The target is large ribosomal subunit protein uL22.

Target sequence: MENKTAKAYLRYVRISPRKVQIVCDLIRGKDAGTAMAILMQTHKSASEPLQKLLKSAVANAENNFGMDPSKLVVSEVFATPGPILKRMMPRAQGRAYRINKRTSHVTLAVTEKA

Starting minibinder sequence: DERFWRNLERILKSMEDGFEGEFIFRILRRMSKEEAKEELRTILEIFERSGKFSKRDINDLKELLEQ

Backbone model:
């Protein structure tokens, strides 16, 4: 029997892909409970979005596919570049300057282990 | 066994604001007591190394593992 997989997505996260990927690397391959524990103790900006994403993926697995949450592992988790947000910041004398804000699209998949 | 699960739920839910202890408890509750204790040992090491969580909560979890 093939392994069952459920995914969740978070788009337009206002955190750079590199910063998100550092936290993704911490939880890749971990059981869902262990992954949550890691995220809870991680003081990084990407920690809270990934907590929410993990909860969503596990809920999708349970509600949509009938998977057992206790058998789920984080099989995939990664960030890809989203749009760069270009803002104009006011300066003295009325001139503005541009600030580029990177965003991320984040995917997390959980797979039911045998 | 019922006392084990009730105490585990209480401790996990009471840890730090924004803590997803209920999520962890729901996962562990689906396991046998022995399986849950093995997973909890791993989780406890993670919590203890961080230094983020109170020593009281850590010690309560350690005591629970001996039951």
């Amino acid at each position: 029997m093939e392994n069952k997989t459920a995914k969740a997505y978070l788009r337009y996260v206002r955190i750079s892909p590199r910063k998100v990927q550092i936290v993704c690397d911490l939880i890749r391959g971990k059981d869902a409970g262990t992954a949550m524990a890691i995220l809870m103790q991680t003081h990084k900006s990407a920690s809270e979005p990934l907590q929410k994403l993990l909860k969503s993926a596990v809920a999708n697995a349970e509600n949509n596919f009938g998977m057992d949450p206790s058998k789920l592992v984080v099989s995939e988790v990664f960030a890809t570049p989203g749009p760069i947000l270009k803002r104009m910041m006011p300066r003295a004398q009325g001139r503005a300057y541009r600030i580029n804000k990177r965003t991320s699209h984040v995917t997390l998949a959980v797979t039911e282990k045998a | 066994d019922e006392r084990f699960w009730r105490n585990l739920e209480r401790i996990l839910k009471s840890m730090e604001d924004g803590f997803e202890g209920e999520f962890i408890f729901r996962i562990l509750r689906r396991m046998s007591k022995e399986e849950a204790k093995e997973e909890l040992r791993t989780i406890l090491e993670i919590f203890e190394r961080s230094g983020k969580f109170s020593k009281r909560d850590i010690n309560d979890l350690k005591e629970l593992l001996e039951q």

Every structure and binding effect described here is a computational prediction, not a measurement.

## Round 1: F23K and F47L

In silico, the affinity of the F23K and F47L variant falls far below that of the starting design, our first incumbent. On the binder's second helix, F23 nestles against target M36, L54, K55 and V58, while F47, on the third helix, covers target A37 and M40.

With both rings replaced, the binder has no reliable placement on the target. Losing hydrophobic packing is a likely cause, though this round cannot divide the blame.

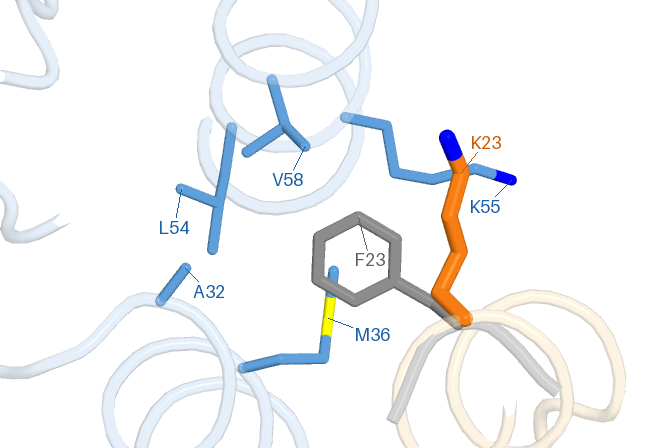
F23K overlaid on the incumbent's pose near target M36, L54, K55 and V58, with the old side chain gray, the new one orange and target residues blue. In every panel, a dashed line is a polar contact in that particular model; the discussion ignores those that don't recur across predictions.

## Round 2: E20K and R30M

Together, E20K and R30M make what is predicted to be a worse binder. Both sit on the second helix, where E20 forms a salt bridge with target K55 and R30 pairs with target E62 and D68.

The new K20 still touches target M40 but leaves M36 and K55, hydrogen bonding to Q51 instead. M30 merely rests on target P69, and binder F23 loses touch with target L54. A positive charge near K55, the loss of arginine's acidic partners, or both could account for the decline.

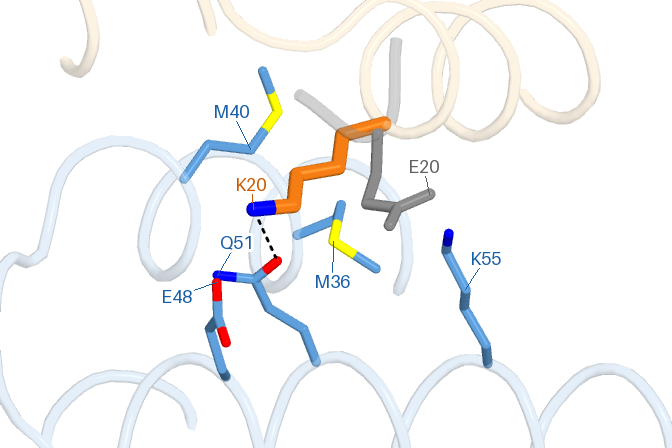
E20K with target M36, M40, E48, Q51 and K55.

## Round 3: S50H

The computed effect of S50H on binding is neutral. Serine at this third-helix position lies against target Q41, and histidine does the same. The larger polar side chain finds no new partner, and the incumbent stays.

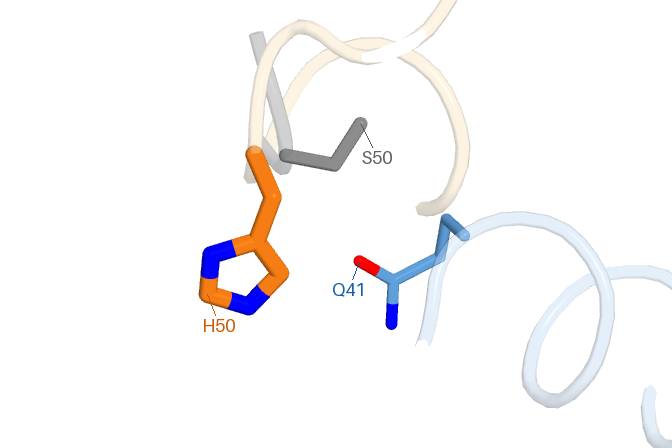
S50H beside target Q41.

## Round 4: F53W

For binding to the target, F53W is predicted to make little difference. F53 reaches from a binder loop to target M40 and Q41, whereas tryptophan touches only M40. That suggests the ring's contact with Q41 matters little. The replacement is not kept.

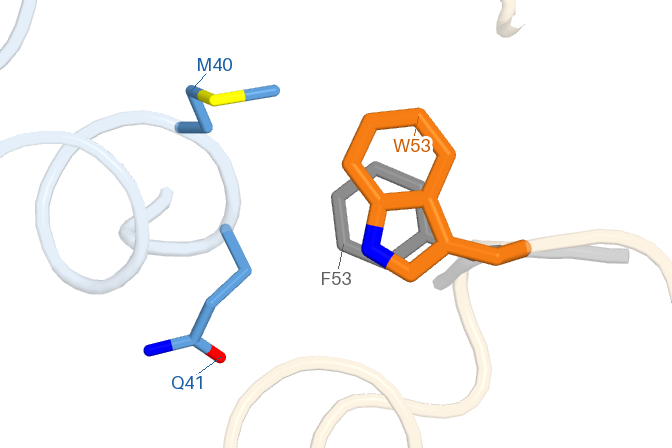
F53W with target M40 and Q41.

## Round 5: E39D and S50N

With E39D and S50N, both on the third helix, modelled affinity is on par with the incumbent's. Shortening E39 to aspartate removes its hydrogen bond to target T34 and still leaves a negative charge near target D31. Meanwhile, N50 turns simple contact with target Q41 into hydrogen bonding, including to its backbone.

A loss and a gain may cancel, or neither may matter much. Neither replacement carries forward.

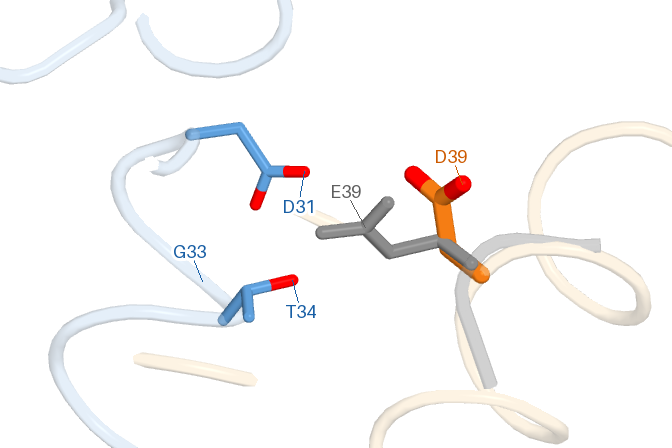
E39D near target D31, G33 and T34.

## Round 6: M31P

The prediction for M31P is a far worse binder. M31 sits in the loop between the binder's second and third helices and touches target S70. With proline there, no dependable bound arrangement emerges.

Proline restricts the backbone and lacks an amide hydrogen, so it may distort the turn that positions these helices. That would matter more than the modest side-chain contact suggests.

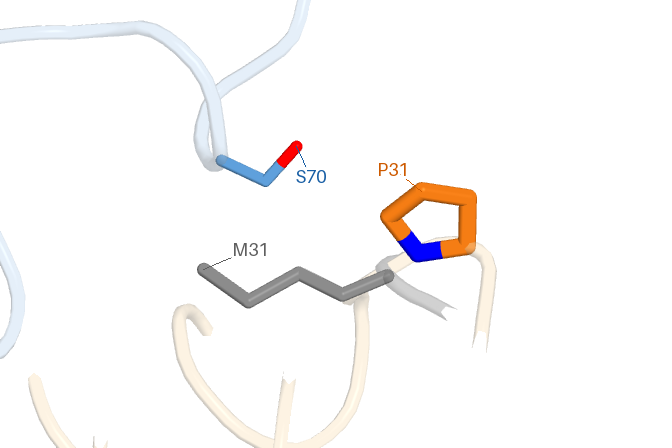
M31P overlaid on the incumbent's pose beside target S70.

## Round 7: F47Y

The predicted effect of F47Y on binding is strongly detrimental. Binder F47 lies over target A37 and M40, and adding just a hydroxyl leaves the complex without a convincing structure. Those target side chains are nonpolar, so the hydroxyl plausibly lacks either room or a hydrogen-bond partner to repay the cost of leaving water.

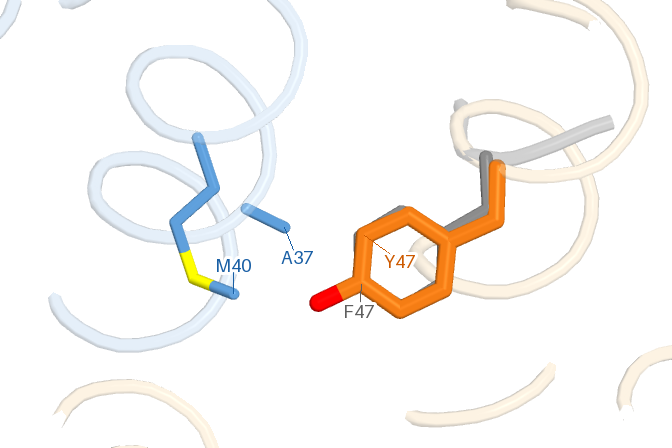
F47Y with target A37 and M40.

## Round 8: S50Y

For binding to the target, S50Y is computed to be very harmful. The binder's small serine fits against target Q41, but the tyrosine variant cannot be placed with confidence. Since histidine and asparagine are tolerated here, the long, rigid tyrosine may exceed the available space.

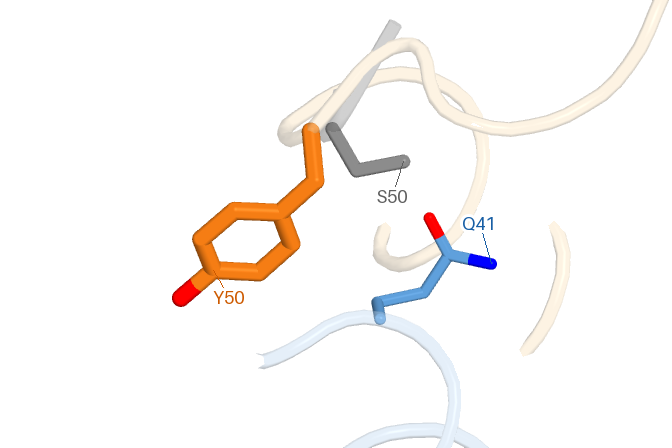
S50Y beside target Q41.

## Round 9: F23K

In silico, F23K alone sends affinity far below the incumbent's. As in round 1, no trustworthy binding geometry remains, so this replacement is enough to do the damage without F47L.

Target M36, L54 and V58, together with the hydrocarbon stem of K55, offer the binder's ring a greasy surface. Lysine presumably covers it poorly and brings a charge that is costly to bury.

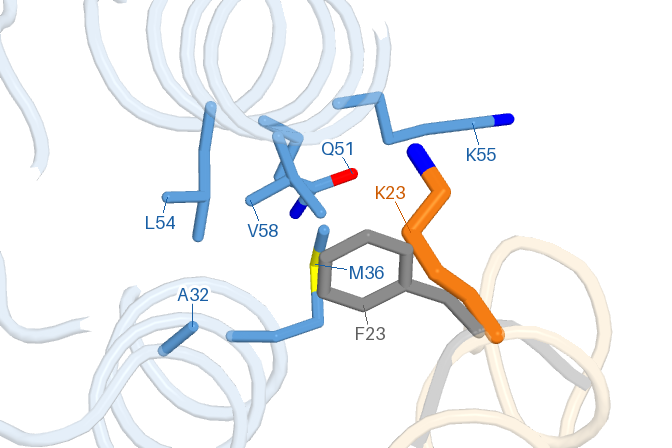
F23K overlaid on the incumbent's pose among target A32, M36, L54, K55 and V58.

## Round 10: E20N

E20N yields what is expected to be a far better binder, and it becomes the incumbent. Binder E20 lies against target M36, M40 and K55, with a salt bridge to the last. Asparagine keeps the methionine contacts and trades the salt bridge for hydrogen bonds to target Q51 and K55. Nearby, binder loop residue D17 gains contact with target M40.

A short, neutral amide may be easier to tuck beside methionines than a carboxylate, and it can both donate and accept hydrogen bonds. A salt bridge is not automatically the best use of a position.

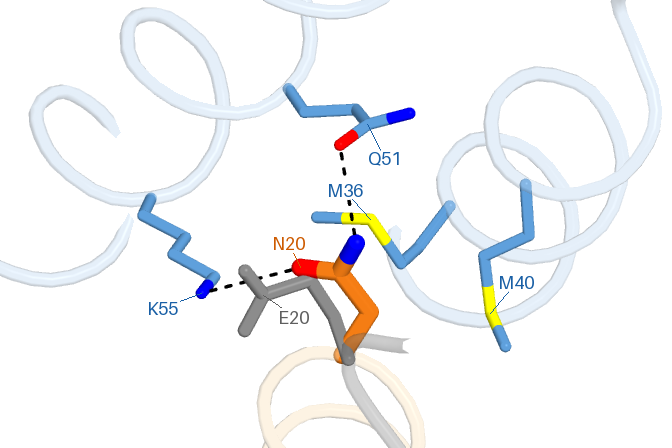
E20N with target M36, M40, Q51 and K55.

## Round 11: W5F and F53Y

The modelled effect of W5F with F53Y is favorable, and both join E20N in the incumbent. Position 5, on the binder's first helix, makes no lasting contact with the target as either residue. In the binder loop, F53 by now rests only on target M40, which tyrosine just grazes.

These contacts do not explain the gain, and neither replacement can claim it alone.

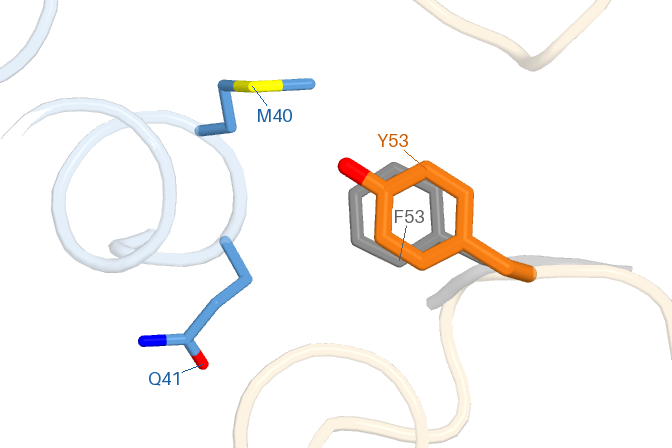
F53Y near target M40 and Q41.

## Round 12: K52R

For predicted binding, K52R is a major setback. From its binder loop, K52 donates a hydrogen bond to the backbone of target M40. Arginine loses that bond and lies against target Q41 and H43 instead.

The charge is unchanged, which points to geometry: lysine's compact tip may reach the backbone oxygen in a way that arginine's broad, flat end cannot.

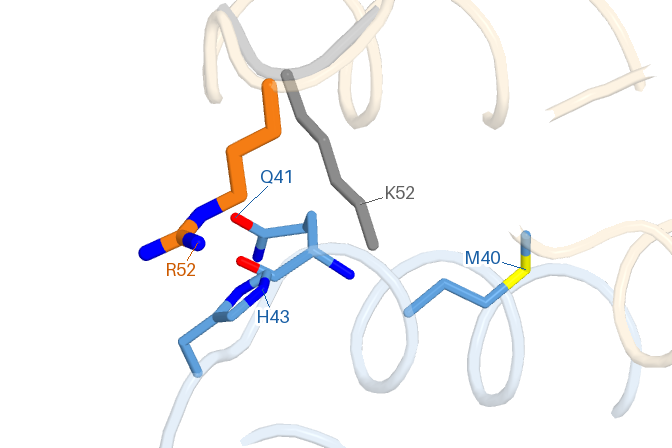
K52R with target M40, Q41 and H43.

## Round 13: D17F and I27T

Computed affinity drops steeply from the incumbent's when D17F and I27T come together. In the binder loop, D17 sits against target M40, which phenylalanine hardly brushes. On the second helix, I27 spans target A32, P69 and S70, while threonine reaches only A32 and G33.

Their neighbors shift too. Binder F23 picks up target A32, and binder R30 leans on target D68, giving up its salt bridge to E62 and its contact with P69. A looser hold around the target's P69 loop may be responsible, but D17F could also contribute.

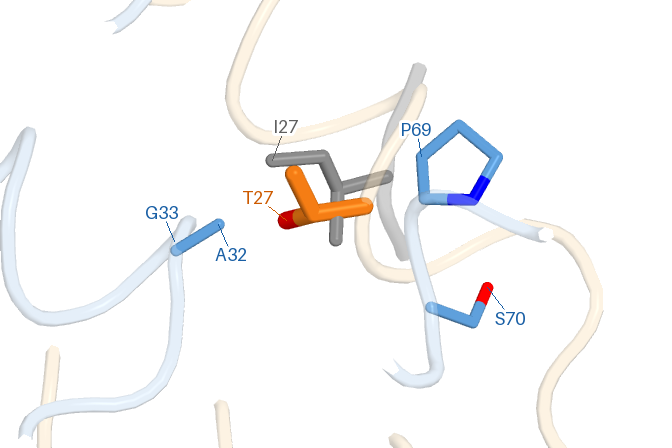
I27T with target A32, G33, P69 and S70.

## Round 14: K13R

K13R is predicted to be a neutral change and is not kept. Neither lysine nor arginine at this first-helix position engages the target consistently. The same swap that is so costly at binder position 52 seems harmless where there is no interface bond to disturb.

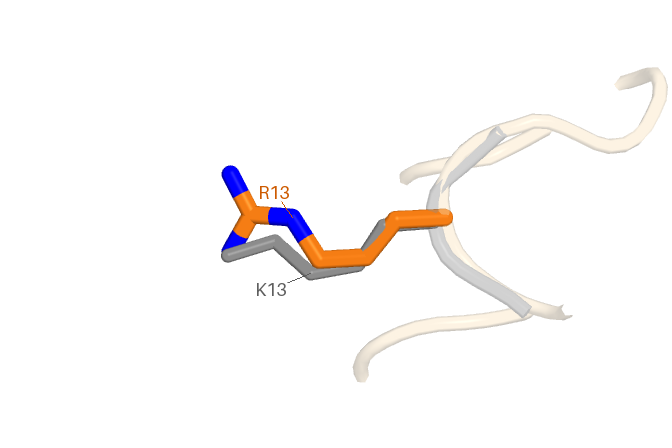
K13R on the binder, with no target residue close enough to show.

## Round 15: T42L

The effect of T42L on modelled binding is detrimental. Both threonine and leucine at this third-helix position only skim target T34, but the variant also loses the contact between binder E39 and target D31. Leucine might nudge this edge of the interface, though the contacts offer no clear explanation.

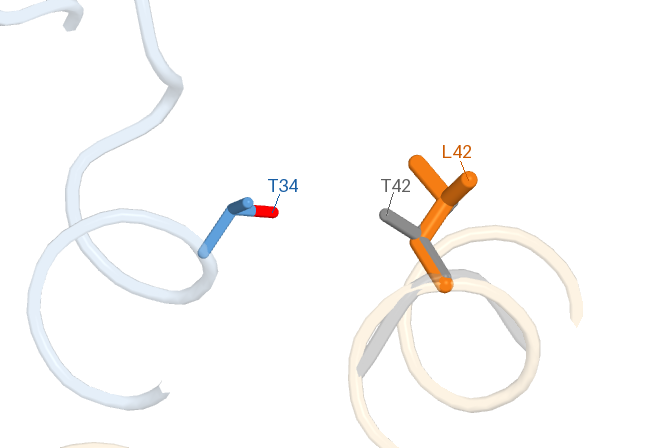
T42L beside target T34.

## Round 16: I24M and I27K

For binding to the target, I24M with I27K is predicted to be severely damaging. These second-helix isoleucines cover adjoining ground, I24 on target M36 and A37, and I27 on target A32, P69 and S70.

The variant settles into no credible complex. Swapping compact, branched side chains for flexible ones, one of them charged, may undo the fit, but this round does not separate their effects.

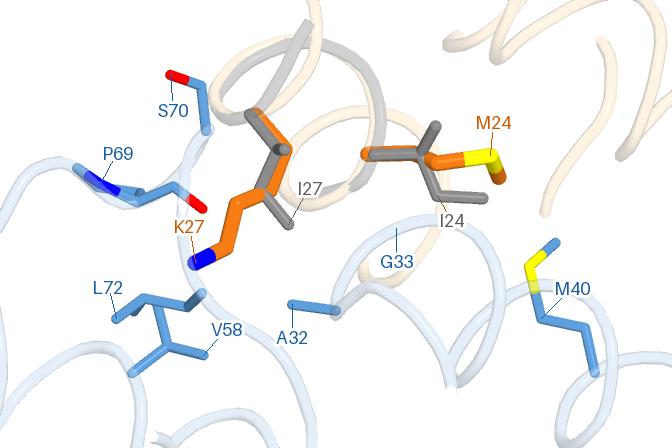
I24M and I27K overlaid on the incumbent's pose near target A32, M40, V58, P69 and S70.

## Round 17: F23W

In silico, the F23W variant's affinity improves over the incumbent's, and it takes over. Tryptophan preserves phenylalanine's contacts with target M36, L54, K55 and V58, and extends to A32. Binder R30 loses its salt bridge to target D68 along the way.

Fuller coverage of the hydrophobic patch appears to outweigh that loss. Taken with F23K, this suggests that the position rewards a broad aromatic surface.

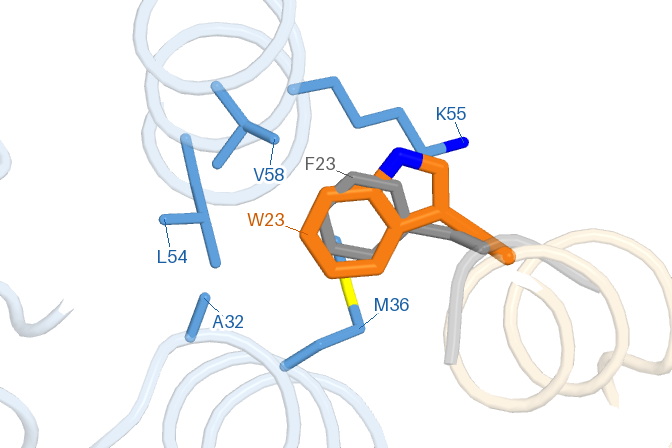
F23W among target A32, M36, L54, K55 and V58.

## Round 18: I27K

On its own, I27K gives a far worse binder in the prediction. Binder I27 bridges target A32 and the loop residues P69 and S70, and with lysine in its place the binding mode becomes uncertain.

The damage therefore does not require I24M. This largely nonpolar nook probably disfavors a charge, and a preference for hydrophobic bulk would also fit the threonine variant in round 13.

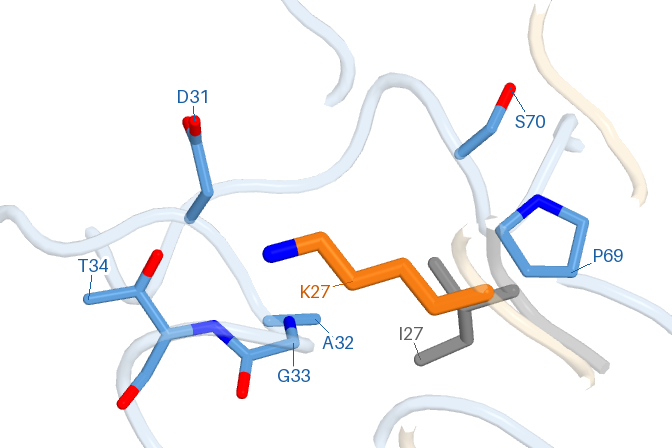
I27K overlaid on the incumbent's pose near target D31, A32, P69 and S70.

## The final design and its lessons

The best design is the incumbent from round 17, carrying W5F, E20N, F23W and F53Y. It is predicted to bind far better than the starting design, with a confidently modelled interface.

Final sequence: DERFFRNLERILKSMEDGFNGEWIFRILRRMSKEEAKEELRTILEIFERSGKYSKRDINDLKELLEQ

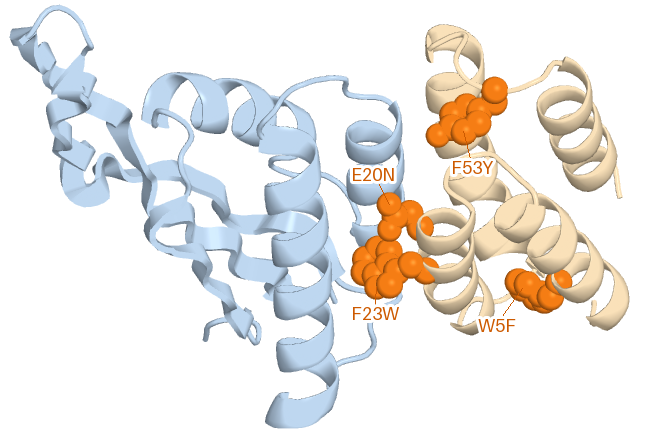
The whole final complex, with the target pale blue, the binder pale orange and the side chains that differ from the start as orange spheres.

The predictions favor a hydrophobic face, built from the binder's second and third helices, laid across target A32, M36, A37, M40, L54 and V58. Binder position 23 does best with a large aromatic, tryptophan ahead of phenylalanine. Position 27 favors isoleucine and position 47 phenylalanine. Binder I24, I43 and I46 complete this face, though none is tested alone.

Around that core, the predictions favor well-fitted polar groups: a neutral asparagine at binder position 20 for target Q51 and K55, and lysine at 52 for the backbone of target M40. Binder R30's salt bridge to target E62 looks worth keeping, although the evidence comes from paired replacements. Binder position 50 accepts small or medium polar side chains, and 53 accommodates different aromatics.

The predictions argue against lysine at binder positions 23 and 27, proline at 31, leucine at 42, tyrosine at 47 or 50, and arginine at 52. On this target, even a conservative swap can carry a large predicted cost where the existing side chain already fits closely.